Q: The target is a MoaD/ThiS family protein, and the site is a set of loops where nonpolar side chains lie among charges and exposed backbone. How can an antibody Fv cover the greasy parts while satisfying the polar ones?

The target sequence is: MELGSIKIRKDGKTIIVDEDATAREIKRILNLPPDSVLINARNEAIRDDERIGDKVHDGESVGAIPSYVKW

The starting Fv is: VH: EVQLLESGGGLVRPGGSLRLSCAASEFNPGYSVEVWVRQAPGKGLEWVSAINVYRGRIYYADSVKSRFTISRDNSKNTLYLQMNSLRAEDTAVYYCARREKLLYGISVLWGRGTLVTVSS VL: QSVLTQPPSVSAAPGQKVAVSCSGSSSNIGSNYVSWYQQLPGTAPKLLIYDNNKRPSGIPDRFSGSKSGTSATLGITGLQTGDEADYYCGTWDDSLDSYVFGGGTRLTVL

Predicted complex (target, then binder):
């Protein structure tokens, strides 16, 4: 694993990404809808412009929430 | 543990106004929708209004549209319902609730309710 | 009256089972996930079932949900006196652009 990289797990798959990548870029890599929202294992929503390394630990699982969650 | 607490209910004449507050005990960094649900005495639940806290989108039931305004002060972690032009049929216990999407599942939290009575 | 129709009451003896129906339309139950709520006397509602058939943490598996077409059903087995409550279905309605509840069902455990 290169310096500055983290492993992210989703749906049983693991990817290795630059810790400086934005959540928008991670969604592109994971082939997720651009308007979906990443969520970490602490149930924090990650904004598109946030640096992934600030919100996701190495080896952590993430999920994706659809664009509109209604009640 | 997060708790929701409503306040601002009371007795008001028809045509009057009240502002309800719903204070959350902790900041919510997640993806959530906050809602007002009311229940007239002896009656069922009626959804009133919601705000998607993450996106800022707002929804109203037709019965309250143009008279009620939902808003949120993110710095105080507090949800509001401004109720204008009140009518007798608005008499109800008003609950706030929060539906939060989790990595695995959802969480729904309800306040205890605040009574609004609209009477001459 | 209510957009979603529920029977006003159901009853059964302790240990038995009941089903609570919720009838809607293509603009609500037919197109959107259904939730069920329990309201014990004098208390705020609480979520029992979400996404048609899933239980949040802490809800025992004797509570179940299902959906077929424009109707949804809450199933309760092993009835206990503590299950006496009002039960509401709820879902989004695309035509109204709002959330709707059923009229509620009072469960009595005799």
């Amino acid at each position: 694993m290169e310096l500055g990289s983290i492993k992210i797990r989703k749906d049983g798959k693991t990817i290795i990404v630059d810790e400086d990548a934005t959540a928008r870029e991670i969604k592109r890599i994971l082939n997720l809808p651009p308007d979906s929202v990443l969520i970490n294992a602490r149930n924090e929503a990650i904004r598109d412009d946030e640096r992934i390394g600030d919100k996701v630990h190495d080896g952590e699982s993430v999920g994706a929430i659809p664009s509109y969650v209604k009640w | 543990e997060v708790q929701l607490l409503e306040s601002g209910g009371g007795l008001v004449r028809p045509g009057g106004s009240l502002r309800l507050s719903c204070a959350a005990s902790e900041f919510n960094p997640g993806y959530s929708v906050e809602v007002w649900v009311r229940q007239a005495p002896g009656k069922g639940l009626e959804w009133v209004s919601a705000i998607n806290v993450y996106r800022g989108r707002i929804y109203y039931a037709d019965s309250v549209k143009s008279r009620f305004t939902i808003s949120r002060d993110n710095s105080k972690n507090t949800l509001y319902l401004q109720m204008n032009s009140l009518r007798a049929e608005d008499t109800a216990v008003y609950y706030c609730a929060r539906r939060e999407k989790l990595l695995y599942g959802i969480s729904v939290l309800w306040g205890r309710g605040t009574l609004v009575t609209v009477s001459s | 009256q209510s957009v979603l129709t529920q029977p006003p009451s159901v009853s059964a003896a302790p240990g038995q089972k009941v089903a609570v129906s919720c009838s809607g339309s293509s603009s609500n139950i037919g197109s959107n996930y259904v939730s069920w709520y329990q309201q014990l006397p004098g208390t705020a509602p609480k979520l029992l079932i979400y996404d048609n058939n899933k239980r949040p943490s802490g809800i025992p598996d004797r509570f179940s949900g299902s959906k077929s077409g424009t109707s949804a059903t809450l199933g309760i087995t092993g009835l206990q006196t503590g299950d006496e409550a009002d039960y509401y279905c709820g879902t989004w309605d695309d035509s109204l652009d709002s959330y709707v509840f059923g009229g509620g069902t009072r469960l009595t455990v005799l």

A: Comparing variants with the incumbent, the best design so far, offers clues. Every effect rests on a prediction model's interface score, so structures and outcomes are computed, not measured. HC and LC mark the binder's heavy and light chains, and numbering is sequential along each chain.

Q: What does Y to R at HC position 31 do?

A: This CDR-H1 tyrosine lies against target V37, I65 and V69 and hydrogen-bonds to the backbone of target S67. The variant underperforms badly in silico. It cannot be placed reliably, probably because a charged group suits this nonpolar patch poorly.

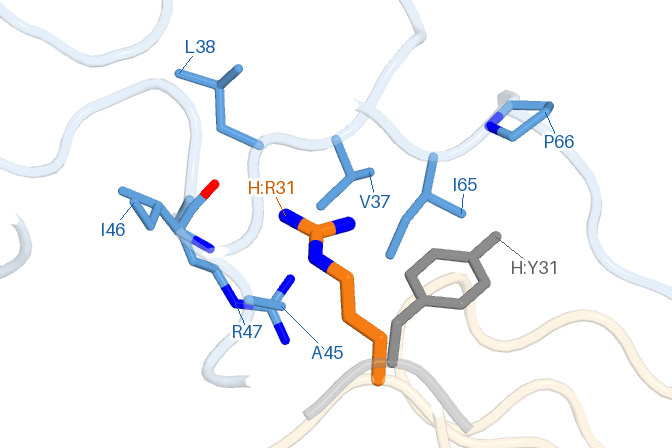
Y (gray) to R (orange) at HC position 31, overlaid on the earlier pose, with target residues including V37 and I65 in blue. Each close-up shows one of several predicted models, with close polar atoms joined by dashes; only those that persist from model to model count as bonds in the text.

Q: And Y to E at LC position 99?

A: The tyrosine, in CDR-L3, touches target W71. Computed binding goes up, making this variant the incumbent. Glutamate still meets W71, while hydrogen bonds appear from HC Y54 to target R47 and from LC N32 to target K70. Some other contacts fade, so the benefit may come from the interface resettling.

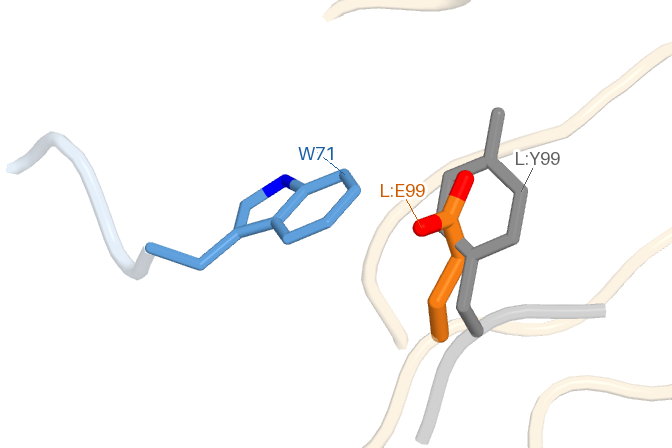
Y to E at LC position 99, beside target W71.

Q: What about S to A at HC position 32?

A: This CDR-H1 serine has no lasting contact with the target. The variant is superior by the score and is carried forward. Alanine makes no steady contact either, but HC N28 now bonds to the backbone of target R42 and replaces HC P29 against target E44, suggesting an effect on loop shape.

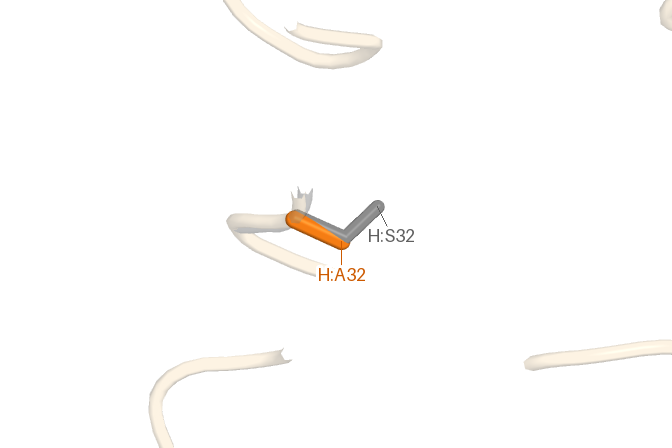
S to A at HC position 32, with no target residue near enough to draw.

Q: Suppose N to D at HC position 52 comes with E to Y at LC position 99?

A: In the incumbent, HC N52 of CDR-H2 hydrogen-bonds to the backbone of target W71, and LC E99 no longer touches the target steadily. Computed binding goes down sharply. The restored tyrosine meets W71, but aspartate loses the bond and only grazes target S67, and HC N28 disengages. Losing the amide's hydrogen-bond donor may matter, though the substitutions cannot be judged separately.

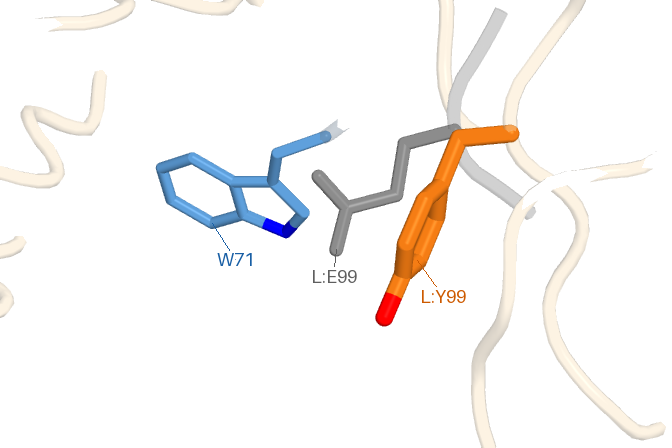
E to Y at LC position 99, beside target W71.

Q: How does K to Y at HC position 101 fare?

A: This CDR-H3 lysine runs along target I65, V69 and W71. The variant is inferior by the score. Tyrosine keeps I65 and V69 but misses W71, and HC N28 loses its contacts. A flexible chain may fit here more easily than a rigid ring.

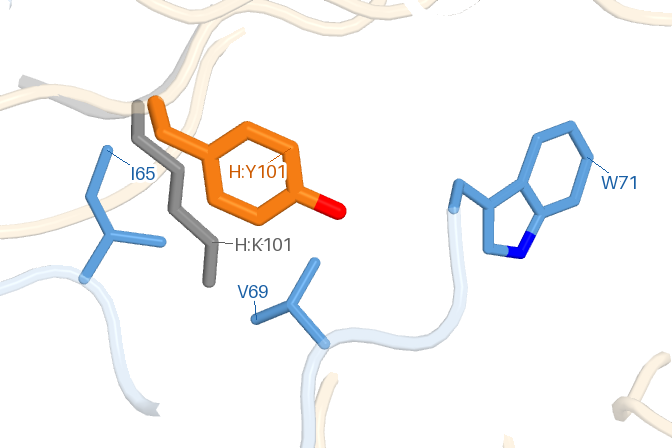
K to Y at HC position 101, with target I65, V69 and W71.

Q: What of V to I at HC position 33 with Y to F at HC position 54?

A: The CDR-H1 valine touches target W71. The CDR-H2 tyrosine rests on target V37, A45 and R47, with hydrogen bonds to I46 and R47. The pair outperforms the incumbent in silico, and both substitutions are kept.

Isoleucine stays on W71. Phenylalanine trades the I46 bond for packing and retains its backbone bond to R47. LC D51 also gains a bond to target Y68, and LC W92 gains contact with W71. A closer nonpolar fit is plausible, but neither substitution can be credited alone.

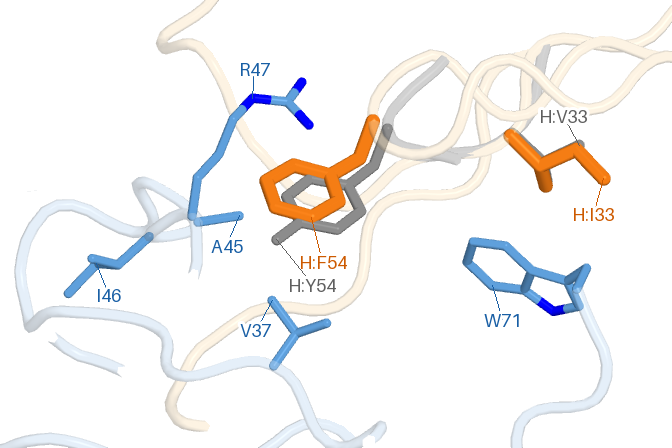
Y to F at HC position 54 and V to I at HC position 33, with target V37, I46, R47 and W71.

Q: And S to V at LC position 31?

A: This CDR-L1 serine only brushes target K70. Computed binding is essentially unchanged, so the incumbent stays. Valine is just as peripheral, which probably explains the indifference.

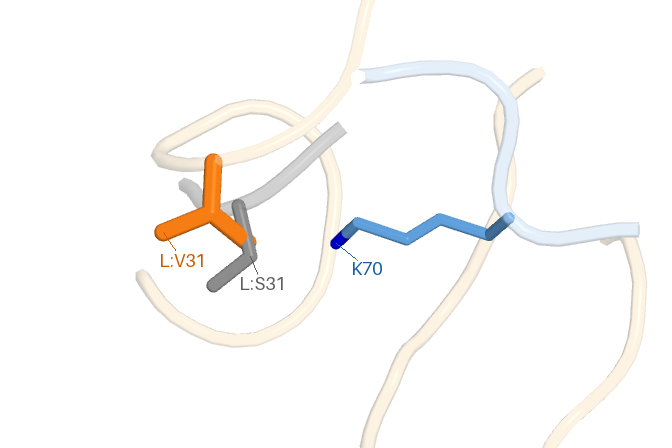
S to V at LC position 31, near target K70.

Q: What happens with L to A at HC position 102?

A: The leucine, in CDR-H3, leans on target N43. The variant is far inferior by the score. Alanine still reaches N43, while the bond from LC D51 to target Y68 disappears. Leucine's bulk may brace the loop, but the contacts hardly explain so large a drop.

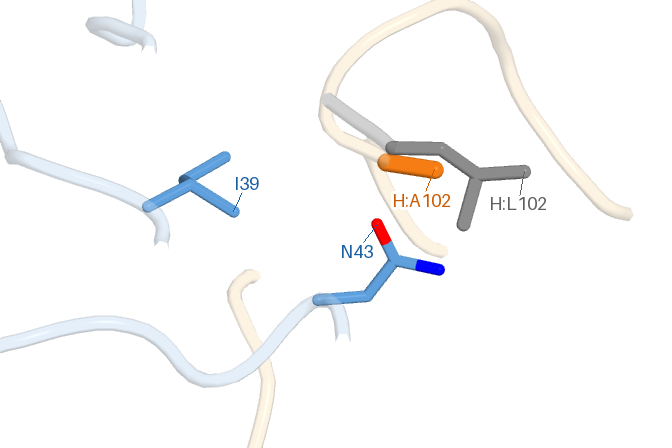
L to A at HC position 102, with target I39 and N43.

Q: How about G to K at HC position 30?

A: This CDR-H1 glycine skims target N43, E44 and A45. Computed binding goes down steeply, and no dependable complex emerges. There may be no room for a long side chain, or the loop may need glycine's backbone freedom.

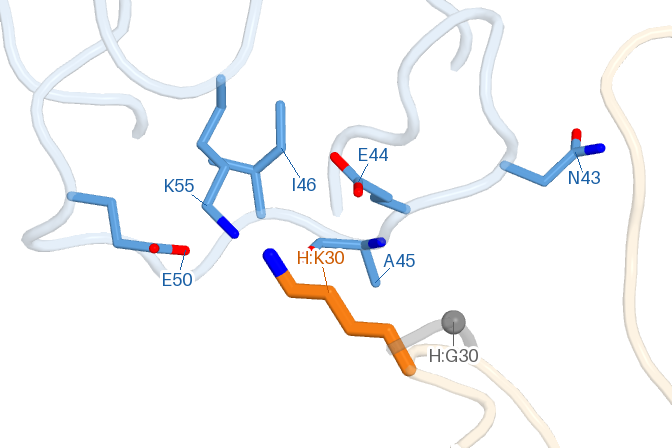
G to K at HC position 30, overlaid on the earlier pose near target N43, E44 and A45.

Q: What does Y to D at HC position 31 do?

A: The tyrosine now contacts target V37, I65 and W71 and bonds to the W71 backbone. The variant underperforms severely in silico, and its placement is uncertain. As with arginine, the likely cost is exchanging a ring for a charge against nonpolar surface.

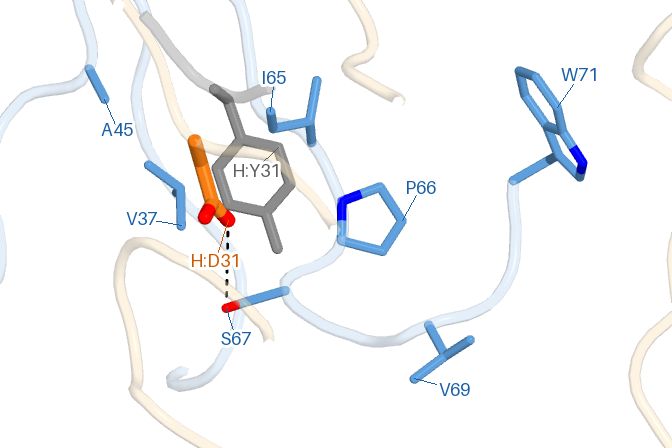
Y to D at HC position 31, with target V37, I65 and W71.

Q: And L to K at HC position 103?

A: This CDR-H3 leucine nestles against target A41, S61 and V62, while its backbone bonds to target N43. By the score, the variant is greatly inferior. No trustworthy arrangement is predicted, perhaps because lysine's charge would have to shed water to occupy the same niche.

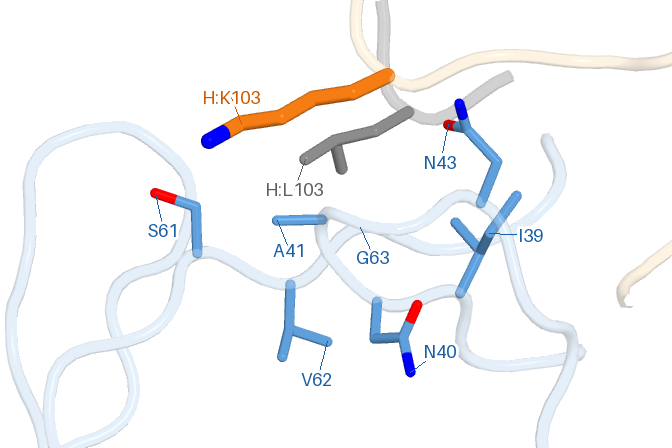
L to K at HC position 103, overlaid on the earlier pose by target A41, S61 and V62.

Q: What about I to M at HC position 33 plus F to H at HC position 54?

A: Isoleucine touches target W71, and phenylalanine covers target V37, A45, I46 and R47. Computed binding goes down a long way. Methionine keeps W71, but histidine loses the I46 contact and the R47 bond, and HC Y31 and HC N52 both release the W71 backbone. The more polar ring, the floppier methionine or both could be responsible.

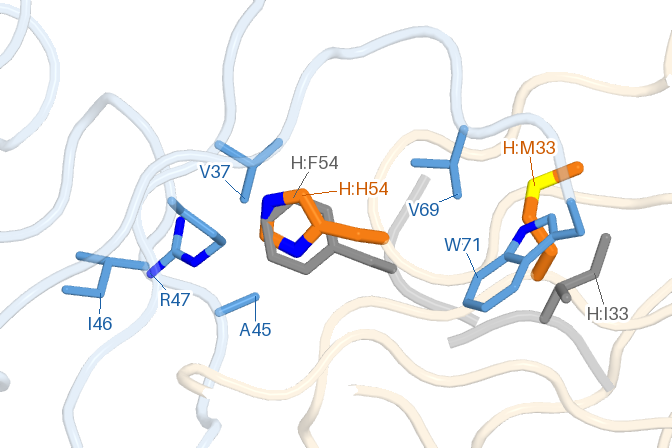
F to H at HC position 54 and I to M at HC position 33, with target V37, I46, R47 and W71.

Q: And F to R at HC position 54 with E to Q at HC position 100?

A: The phenylalanine covers that same patch, while the CDR-H3 glutamate scarcely reaches target N43. This pair underperforms heavily in silico and has no reliable binding geometry. Arginine on nonpolar surface beside target R47 is a plausible cause, though its effect is not isolated.

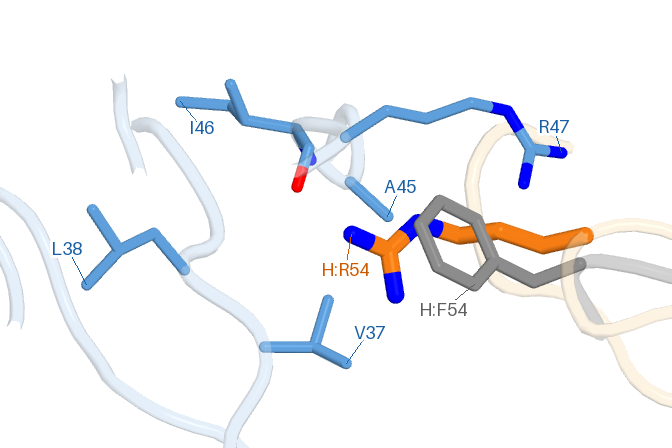
F to R at HC position 54, overlaid on the earlier pose with target V37, I46 and R47.

Q: How does W to E at LC position 92 fare?

A: This CDR-L3 tryptophan lies against target K70 and W71. Computed binding goes down. Glutamate keeps W71 but loses K70 despite their opposite charges, and the bonds from HC Y31 and HC N52 to W71 vanish. The broad ring probably helps position the target's tail.

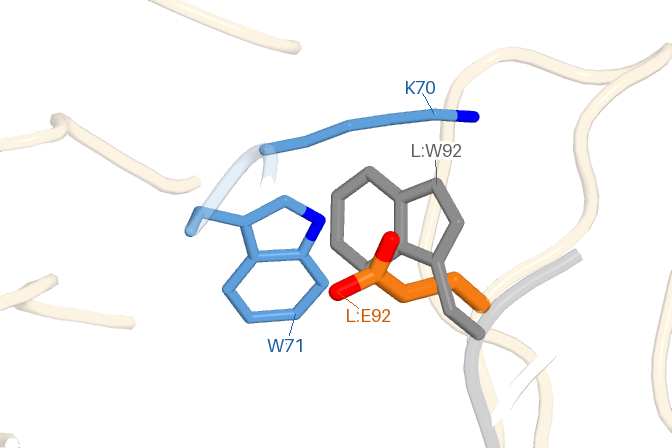
W to E at LC position 92, with target K70 and W71.

Q: What about Y to E at HC position 31?

A: The ring sits on target V37, I65 and W71, bonding to the W71 backbone. The variant is much inferior by the score and cannot be placed with confidence. Both charge signs and different lengths fare alike, which points to a need for tyrosine's packing and perhaps its hydroxyl.

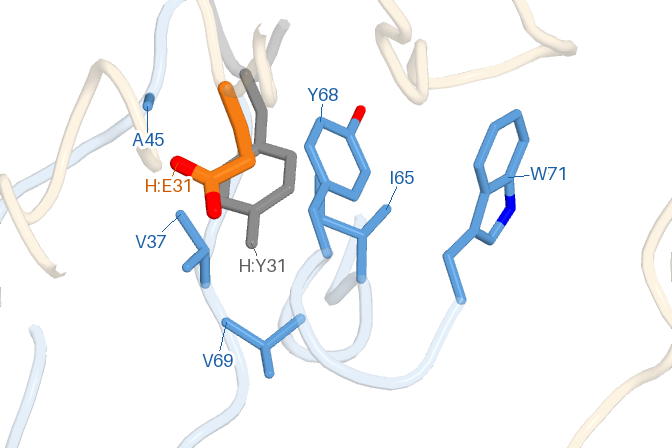
Y to E at HC position 31, with target V37, I65 and W71.

Q: And N to E at HC position 28?

A: This CDR-H1 asparagine bonds to the backbone of target R42 and touches target E44. The variant underperforms in silico. Glutamate merely grazes R42, possibly because it lacks the amide donor and is repelled by E44.

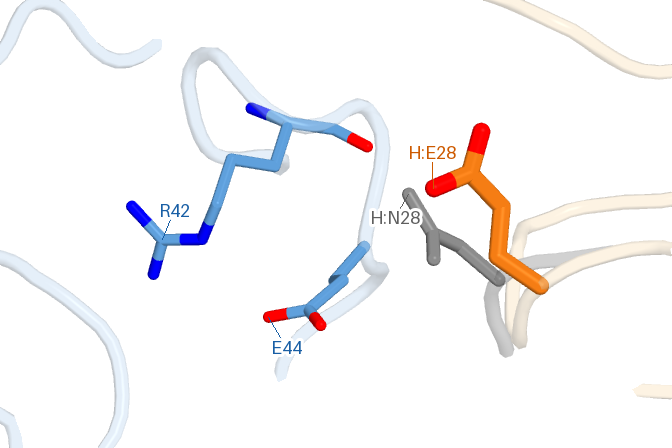
N to E at HC position 28, with target R42 and E44.

Q: Which design comes out best overall?

A: It carries Y to E at LC position 99, S to A at HC position 32, V to I at HC position 33 and Y to F at HC position 54. It is far superior to the start by the score, and its interface is confidently predicted.

Its sequence is: VH: EVQLLESGGGLVRPGGSLRLSCAASEFNPGYAIEVWVRQAPGKGLEWVSAINVFRGRIYYADSVKSRFTISRDNSKNTLYLQMNSLRAEDTAVYYCARREKLLYGISVLWGRGTLVTVSS VL: QSVLTQPPSVSAAPGQKVAVSCSGSSSNIGSNYVSWYQQLPGTAPKLLIYDNNKRPSGIPDRFSGSKSGTSATLGITGLQTGDEADYYCGTWDDSLDSEVFGGGTRLTVL

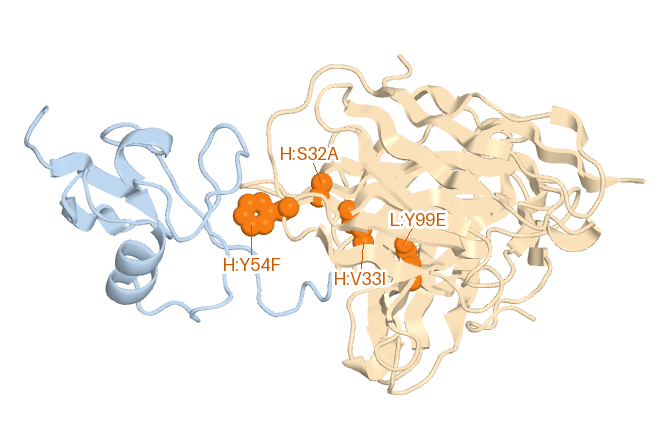
The whole final complex, with the target pale blue, the binder pale orange and side chains that differ from the start as orange spheres.

Q: What does this target want from a binder?

A: The predictions favor uncharged, water-avoiding surfaces at the core: tyrosine at HC 31 against target V37, I65 and W71, phenylalanine at HC 54 against target V37 and A45 to R47, and leucines at HC 102 and 103 around target N43, A41 and V62. HC I33 and LC W92 flank target W71, and flexible lysine is preferred to tyrosine at HC 101.

They also favor asparagines at HC 28 and 52 to bond with the target's backbone, and small residues at HC 30 and 32. Glutamate is preferred to tyrosine at LC 99, probably indirectly. Polar partners complete the modelled interface, with LC N32 and LC D94 meeting target K70 and LC D51 meeting target Y68.

The predictions argue against crowding HC 30, trimming HC 102, or putting charges in place of the rings and leucine that cover the target's nonpolar patches.